User: What surface does this minibinder cover on its target, 30S ribosomal protein S7?

Target: MNTVERLLNKLMRSEKWTGKKYSAYRVLREAFEIVAERTKQNPVQVLINAIENAAPREEVTRLKYGGIAVPKAVDVSPSRRVDVALRNIAIGATNASFKSKKPIANCLADEIMNAAKNDAASFAVNKKEEIERIAASAR

Starting binder: MSEEDRAILRALRRRLRRARSPEARLGYWALYLARLVIVAPKDSPEFQEAKREGMRIFDELRQ

Here is the predicted structure of the unmutated complex.
């Protein structure tokens, strides 16, 4: 299962979408339409900005030295950077949909727009900053 | 860009070309673009072409 299918599967697990006839692809299309309308920009450029801001560059891993696990900051691989960014965008949208009566497509559009602005309202931006802040402290 | 990155990008491009619905094309394109955002220079022809392709896919969906 590729990363796009994983993102869409997380959206499908939303209570508002489970057992419905909607496809996760349709949710993505609807979110893009909302982004285009609200920002008056091409949603492609907005998505690019959101991914850049949501993808952590460094993270902490635990390395063993003589049986003791020591935290160490390491670079995040390209595959993992993509996965983390997309996963956290989906989680942010799903959580917002659970907490509100907003349609999932509106929540996804909001998350993408907030992440594109590097706004703390974005769940994905908050997680990226937390991951990188922890990595900075382990330097 | 690594051989692994190039292999992943090629696989995503094949799936994009085989997608039968505009929505599926948008989904596979989004993943292809997300990888390029991370691994390719912003001024590369491949990145710029992916952006243009995304604009075309979205325009098709607005029918």
């Amino acid at each position: 299962m590729n990363t796009v299918e994983r993102l869409l599967n997380k959206l499908m697990r939303s209570e508002k979408w489970t057992g419905k006839k909607y496809s996760a692809y349709r949710v993505l299309r609807e979110a893009f339409e909302i982004v285009a309308e609200r920002t008056k920009q091409n949603p492609v450029q907005v998505l690019i900005n959101a991914i850049e801001n949501a993808a952590p560059r460094e993270e902490v891993t635990r390395l063993k030295y003589g049986g003791i696990a020591v935290p160490k900051a390491v670079d995040v691989s390209p595959s993992r950077r993509v996965d983390v960014a997309l996963r956290n965008i989906a989680i942010g949208a799903t959580n917002a949909s659970f907490k509100s009566k907003k349609p999932i497509a509106n929540c996804l559009a909001d998350e993408i727009m907030n992440a594109a602005k590097n706004d703390a309202a974005s769940f994905a931006v908050n997680k990226k900053e937390e991951i990188e802040r922890i990595a900075a402290s382990a330097r | 860009m690594s051989e692994e990155d190039r292999a992943i990008l090629r696989a995503l491009r094949r799936r994009l070309r085989r997608a039968r619905s505009p929505e599926a094309r948008l989904g596979y394109w989004a993943l292809y673009l997300a990888r390029l955002v991370i691994v390719a220079p912003k001024d590369s022809p491949e990145f710029q072409e992916a952006k243009r392709e995304g604009m075309r896919i979205f325009d098709e969906l607005r029918q």

Model: It covers a mostly helical face, where hydrophobic target residues such as F32, V44, I48 and V82 lie among charged ones such as R29 and E52. The binder has 63 residues and meets this face with its second and third helices. Every structure and outcome here is a computed prediction, not a laboratory measurement. Each round makes substitutions in the best binder so far, called the reference, and is judged against it.

User: Does binding get worse or better with D5E?

Model: Most likely neither, so the reference stays. In helix 1, aspartate only grazes target P78, while the longer glutamate hydrogen-bonds to the backbone of target S79. Binder R35 also trades packing on target S79 for a salt bridge with D83, with no net predicted benefit.

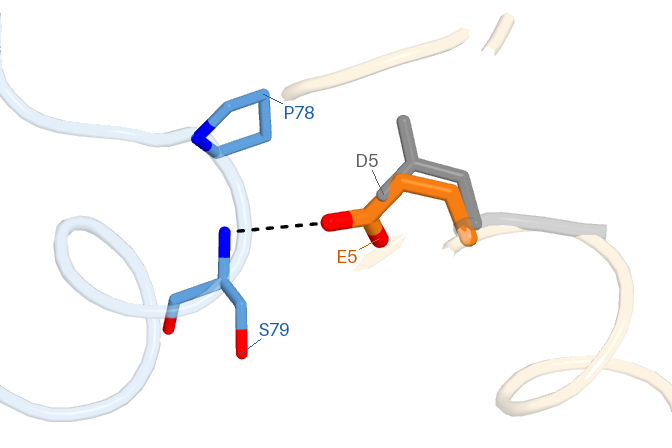
D5E beside target P78 and S79, with the old side chain gray, the new one orange and target residues blue. Each close-up shows one of several predicted models, with close polar atoms joined by dashes; the text counts only contacts that most of the models share.

User: After L31V and I38D, does the binder hold on more or less avidly?

Model: Less avidly, the prediction suggests. In the reference's helix 2, L31 rests on target N2 and V4, and I38 on target P78, R81 and V82. The variant cannot be placed reliably. Burying aspartate's charge could be costly, but the two substitutions are not separated.

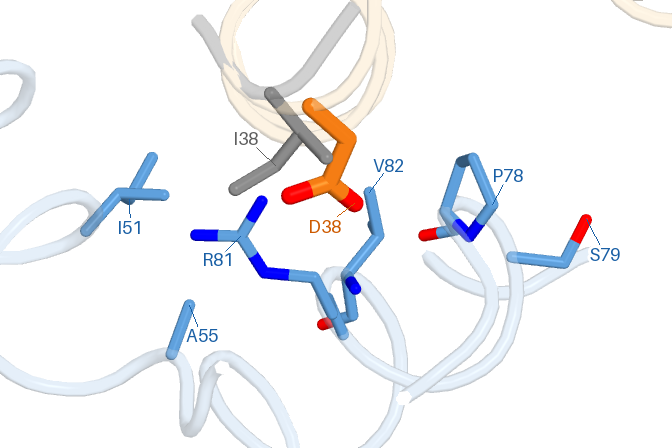
I38D, with the variant laid onto the reference pose, near target P78, R81 and V82.

User: Should I expect V37Y with K42R to boost binding?

Model: No, expect a decline. Binder V37, in helix 2, fits against target I48, I51 and E52, and the loop residue K42 forms a salt bridge with that same glutamate. Tyrosine may be too bulky here, though the variant has no dependable pose to confirm it.

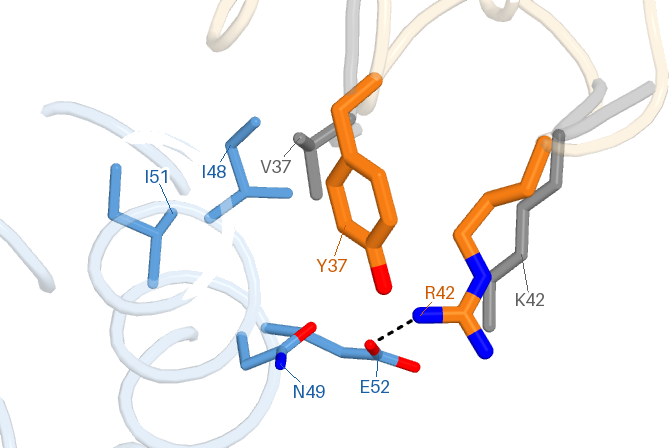
V37Y and K42R beside target I48, I51 and E52.

User: If we introduce Y28H and A30V, should the binder improve?

Model: Yes, a large improvement is expected, and this becomes the reference. In helix 2, Y28 only skims the target, and histidine makes no lasting contact. A30 hardly reaches target L47, whereas valine meets target V4 and L86. Binder W29 also gains target L47, while binder A24 loses target Y25. Valine plausibly fills a hydrophobic gap, though removing tyrosine may help too.

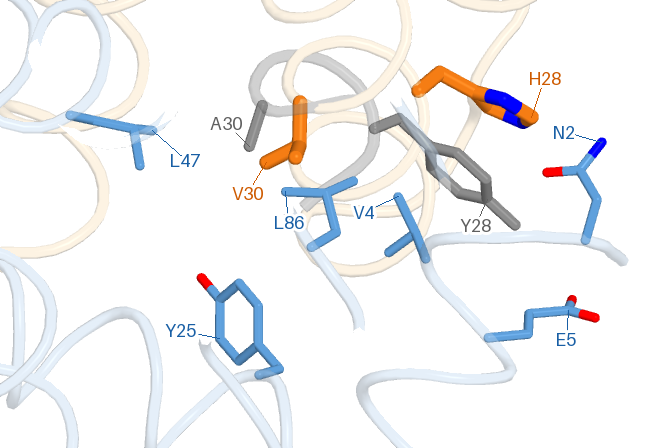
Y28H and A30V with target V4, Y25, L47 and L86.

User: Is the version with W29F and V37E a better binder than the reference?

Model: No, it is predicted to be far poorer, and its placement is uncertain. In the reference, W29 lies against target F32, V44 and L47, and V37 against target I48, I51 and E52. A smaller ring may cover less, and glutamate would bring charge beside hydrophobic side chains and another acid.

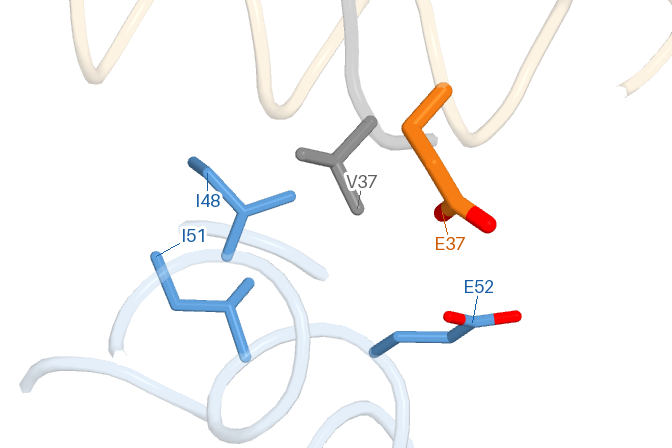
V37E near target I48, I51 and E52.

User: Is binding worse or better with R15K and L61D?

Model: Much worse, most likely. Position 15, in helix 1, has no stable contact with either side chain. In helix 3, L61 leans on target Y25 and R29; aspartate replaces that packing with a salt bridge and a backbone hydrogen bond to R29. Exposed polar bonds may be poor compensation for leucine's nonpolar surface.

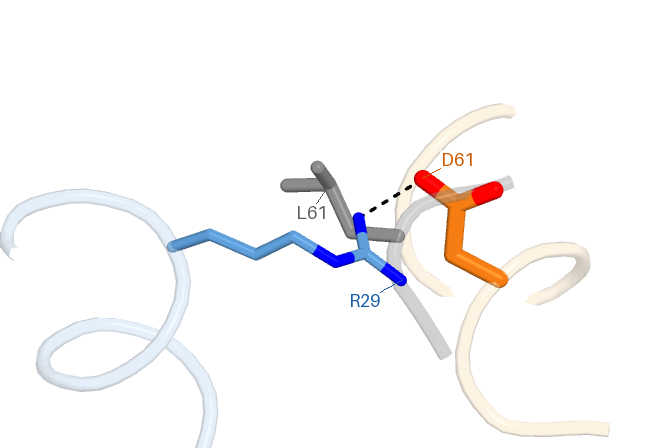
L61D beside target R29, with the old binder laid onto the new pose.

User: After A24E and L33I, is binding more or less avid?

Model: More avid, as modelled, so both helix 2 substitutions join the reference. Glutamate reaches target Y25, which alanine does not steadily touch, and isoleucine keeps leucine's contact with target I48. Binder V30 gains target L47, and binder R35 gains target V82. Either the longer reach or the altered branching could be responsible.

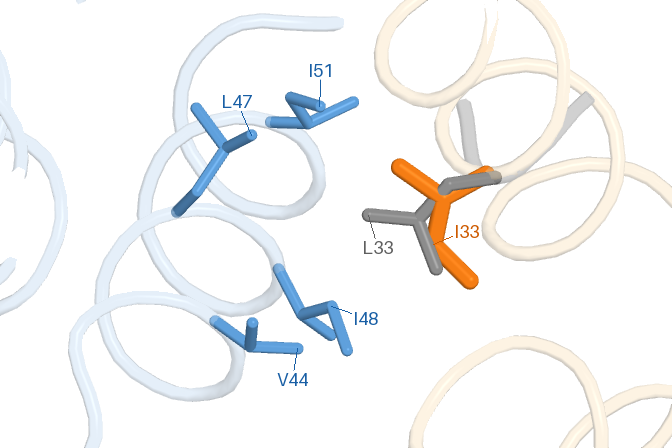
L33I among target V44, L47, I48 and I51.

User: Should I expect a boost from L61E?

Model: No, expect weaker binding. Leucine's packing on target R29 gives way to glutamate touching and hydrogen-bonding to target Y25, while binder E24 loses its contact with that tyrosine. As with aspartate, a new polar bond seems not to repay the loss of leucine.

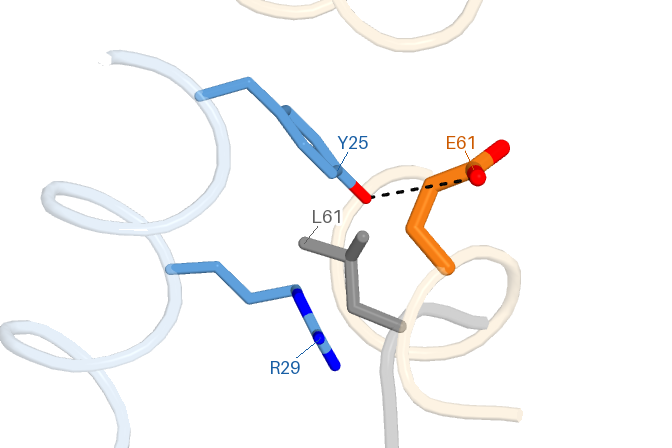
L61E with target Y25 and R29.

User: Would introducing I33L and L61H improve the binder?

Model: No, a decline is expected. Position 33 touches target I48 either way, and histidine keeps contact with target R29 while adding a backbone hydrogen bond. Neighboring packing shifts: binder L26 trades target F32 for Y25, binder V30 trades target L47 for V4 and L86, and binder E24 loses target Y25. These exchanges identify no single cause.

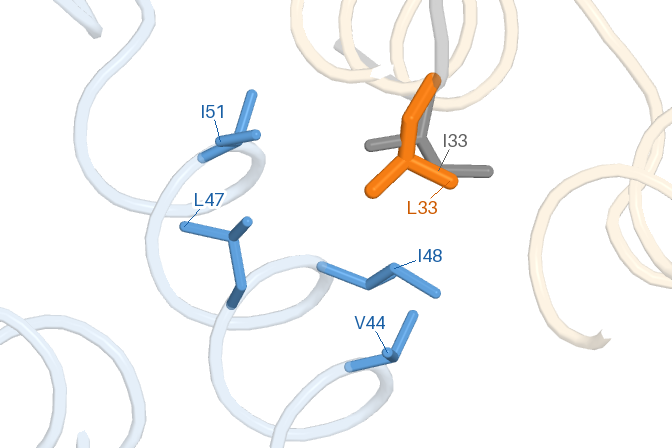
I33L among target V44, L47, I48 and I51.

User: Does the R15N version bind better than the reference?

Model: No, they are predicted to be on par, and R15 stays. Arginine just brushes target N2, and asparagine has no persistent partner. Binder R35 loses its packing on target V82, but position 15 itself appears peripheral.

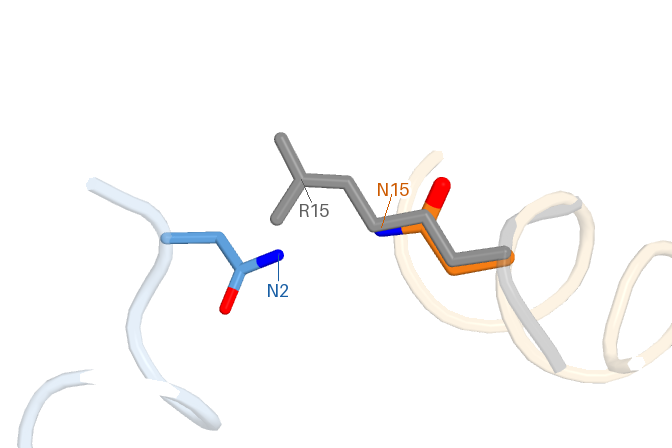
R15N near target N2.

User: Does L26F make binding worse or better?

Model: Worse, according to the prediction. This helix 2 leucine nestles among target L28, R29 and F32. Phenylalanine keeps L28 and F32 but loses R29, and binder F58 loses target A36. The rigid ring may fit less well and disturb its neighbors.

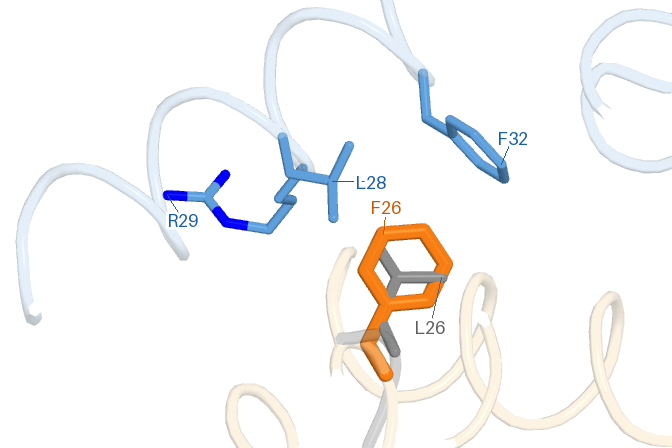
L26F against target L28, R29 and F32.

User: With E24G and K51L, does the binder grip more or less avidly?

Model: Far less avidly, as computed. Glycine gives up most of the contact with target Y25. In helix 3, K51 hydrogen-bonds to target Q45 and lies along I48, whereas leucine only skims that area. Lysine's long stem and polar tip probably suit the site, and glycine may also loosen helix 2.

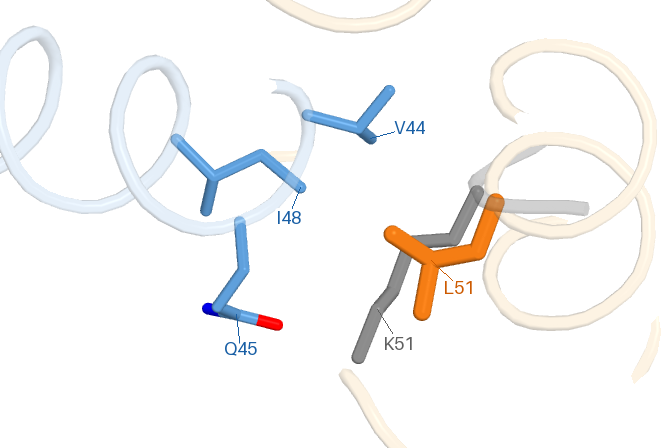
K51L near target V44, Q45 and I48.

User: Should R35N with F58I boost binding?

Model: No, expect no change, so neither is kept. In helix 2, asparagine loses arginine's hydrogen bond to target S79 and scarcely reaches V82. In helix 3, F58 covers target F32, E33, A36 and P43, while isoleucine retains only F32. The contacts do not explain why these losses are tolerated.

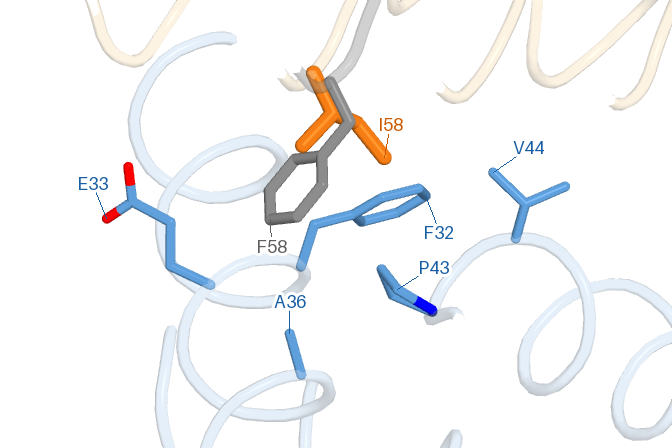
F58I beside target F32, E33, A36 and P43.

User: If we introduce F58W alone, should we expect improvement?

Model: Yes, improvement is expected, and this is the new reference. Tryptophan keeps target F32, E33 and P43, though not A36. Binder E23 loses target Y25, and binder W29 loses target F32. The broader ring may fit this patch more closely, but the contacts alone do not account for the gain.

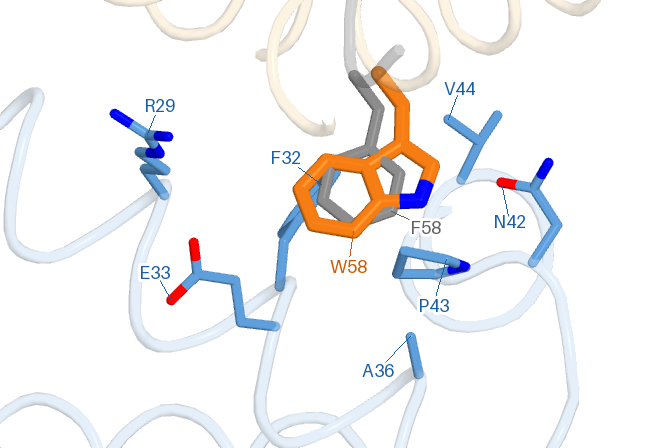
F58W beside target F32, E33, A36 and P43.

User: Is the version with A34L and G54P better than that reference?

Model: No, it is predicted to bind far more poorly, with no trustworthy pose. In helix 2, A34 tucks against target I51 and L86, where leucine may not fit. G54 sits at the edge of target V44, and proline there could disrupt helix 3. Either might suffice.

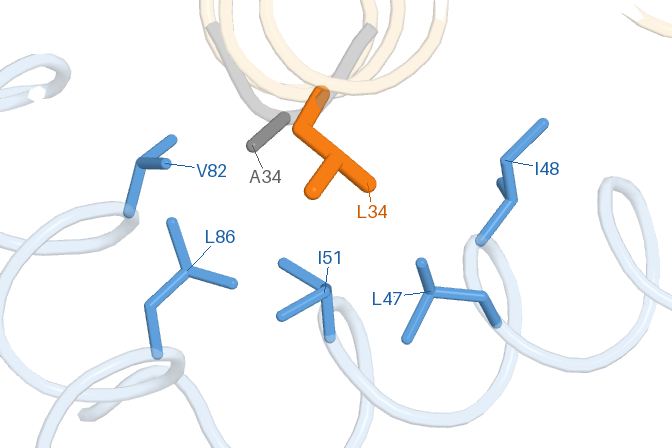
A34L among target L47, I51, V82 and L86.

User: Does binding get worse or better with W29F and K51L?

Model: Much worse, most likely. Binder W29 presses on target V44 and L47, but phenylalanine merely grazes V44. Leucine touches target Q45 without lysine's hydrogen bond or its packing on target I48. Both substitutions also appear in earlier steep declines, though neither is tested alone.

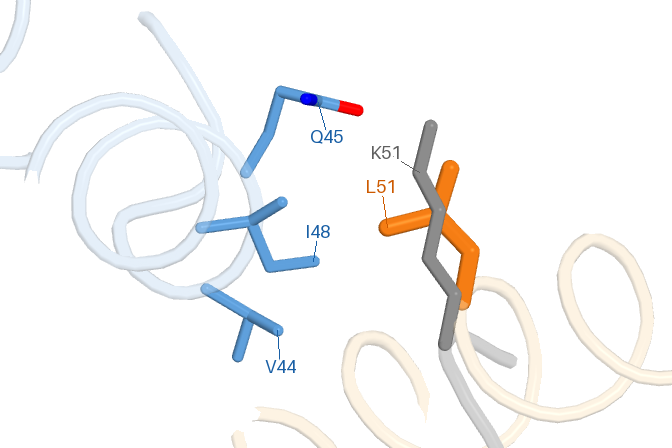
K51L beside target V44, Q45 and I48.

User: After G27V and W58F, is the target bound more or less avidly?

Model: Less avidly, the modelling suggests. In helix 2, valine settles on target V4 and Y25, which glycine hardly reaches, and phenylalanine regains target A36. Since tryptophan alone outperforms phenylalanine, its removal probably contributes; valine's own effect is unclear.

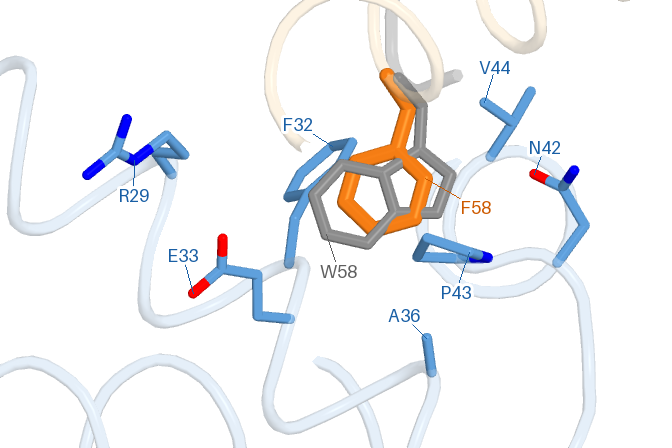
W58F near target F32, E33, A36 and P43.

User: Should I expect K42N with W58Y to boost binding?

Model: No, expect a large decline. In the binder's loop, asparagine replaces lysine's salt bridge and packing on target E52 with a hydrogen bond. Tyrosine keeps target F32 and P43 but trades E33 for A36. Losing the charge pair and losing tryptophan may both matter.

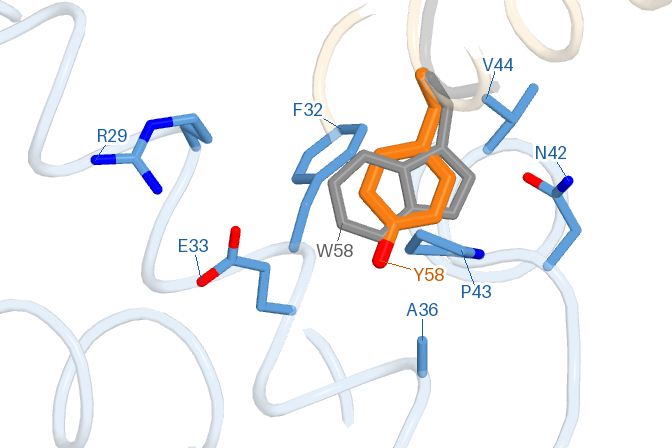
W58Y with target F32, E33, A36 and P43.

User: Which design comes out best overall?

Model: The one carrying A24E, Y28H, A30V, L33I and F58W. It has a confidently modelled interface and is predicted to bind far better than the start.

Final binder: MSEEDRAILRALRRRLRRARSPEERLGHWVLYIARLVIVAPKDSPEFQEAKREGMRIWDELRQ

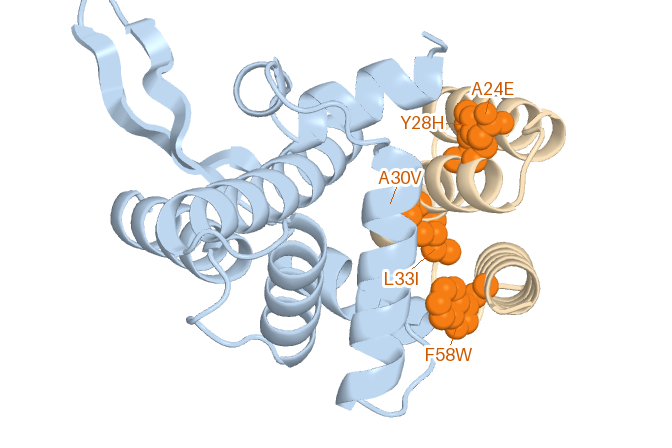
The final complex, with the target pale blue, the binder pale orange and side chains that differ from the start as orange spheres.

User: What does this target want from a binder?

Model: The predictions favor a closely fitted hydrophobic face on helix 2. Binder L26 meets target L28 and F32, binder W29 and V30 share target L47, and binder I33, A34, V37 and I38 cover the target from I48 and I51 to V82 and L86. On helix 3, they favor tryptophan at 58 against target F32 and P43, and leucine at 61 against target R29.

Around that core, the favored design has long charged side chains: E23 pairs with target R29, E24 rests on target Y25, K42 pairs with target E52, and K51 hydrogen-bonds to target Q45. Binder positions 5 and 15 appear more tolerant.

Single substitutions argue against phenylalanine at 26 and glutamate at 61. Paired ones argue, less certainly, against acids at 37 or 38, extra bulk at 34 or 37, a smaller ring at 29, proline in helix 3, and replacing lysine at 42 or 51. In these predictions, a new polar bond is not enough reason to give up well-fitted nonpolar packing.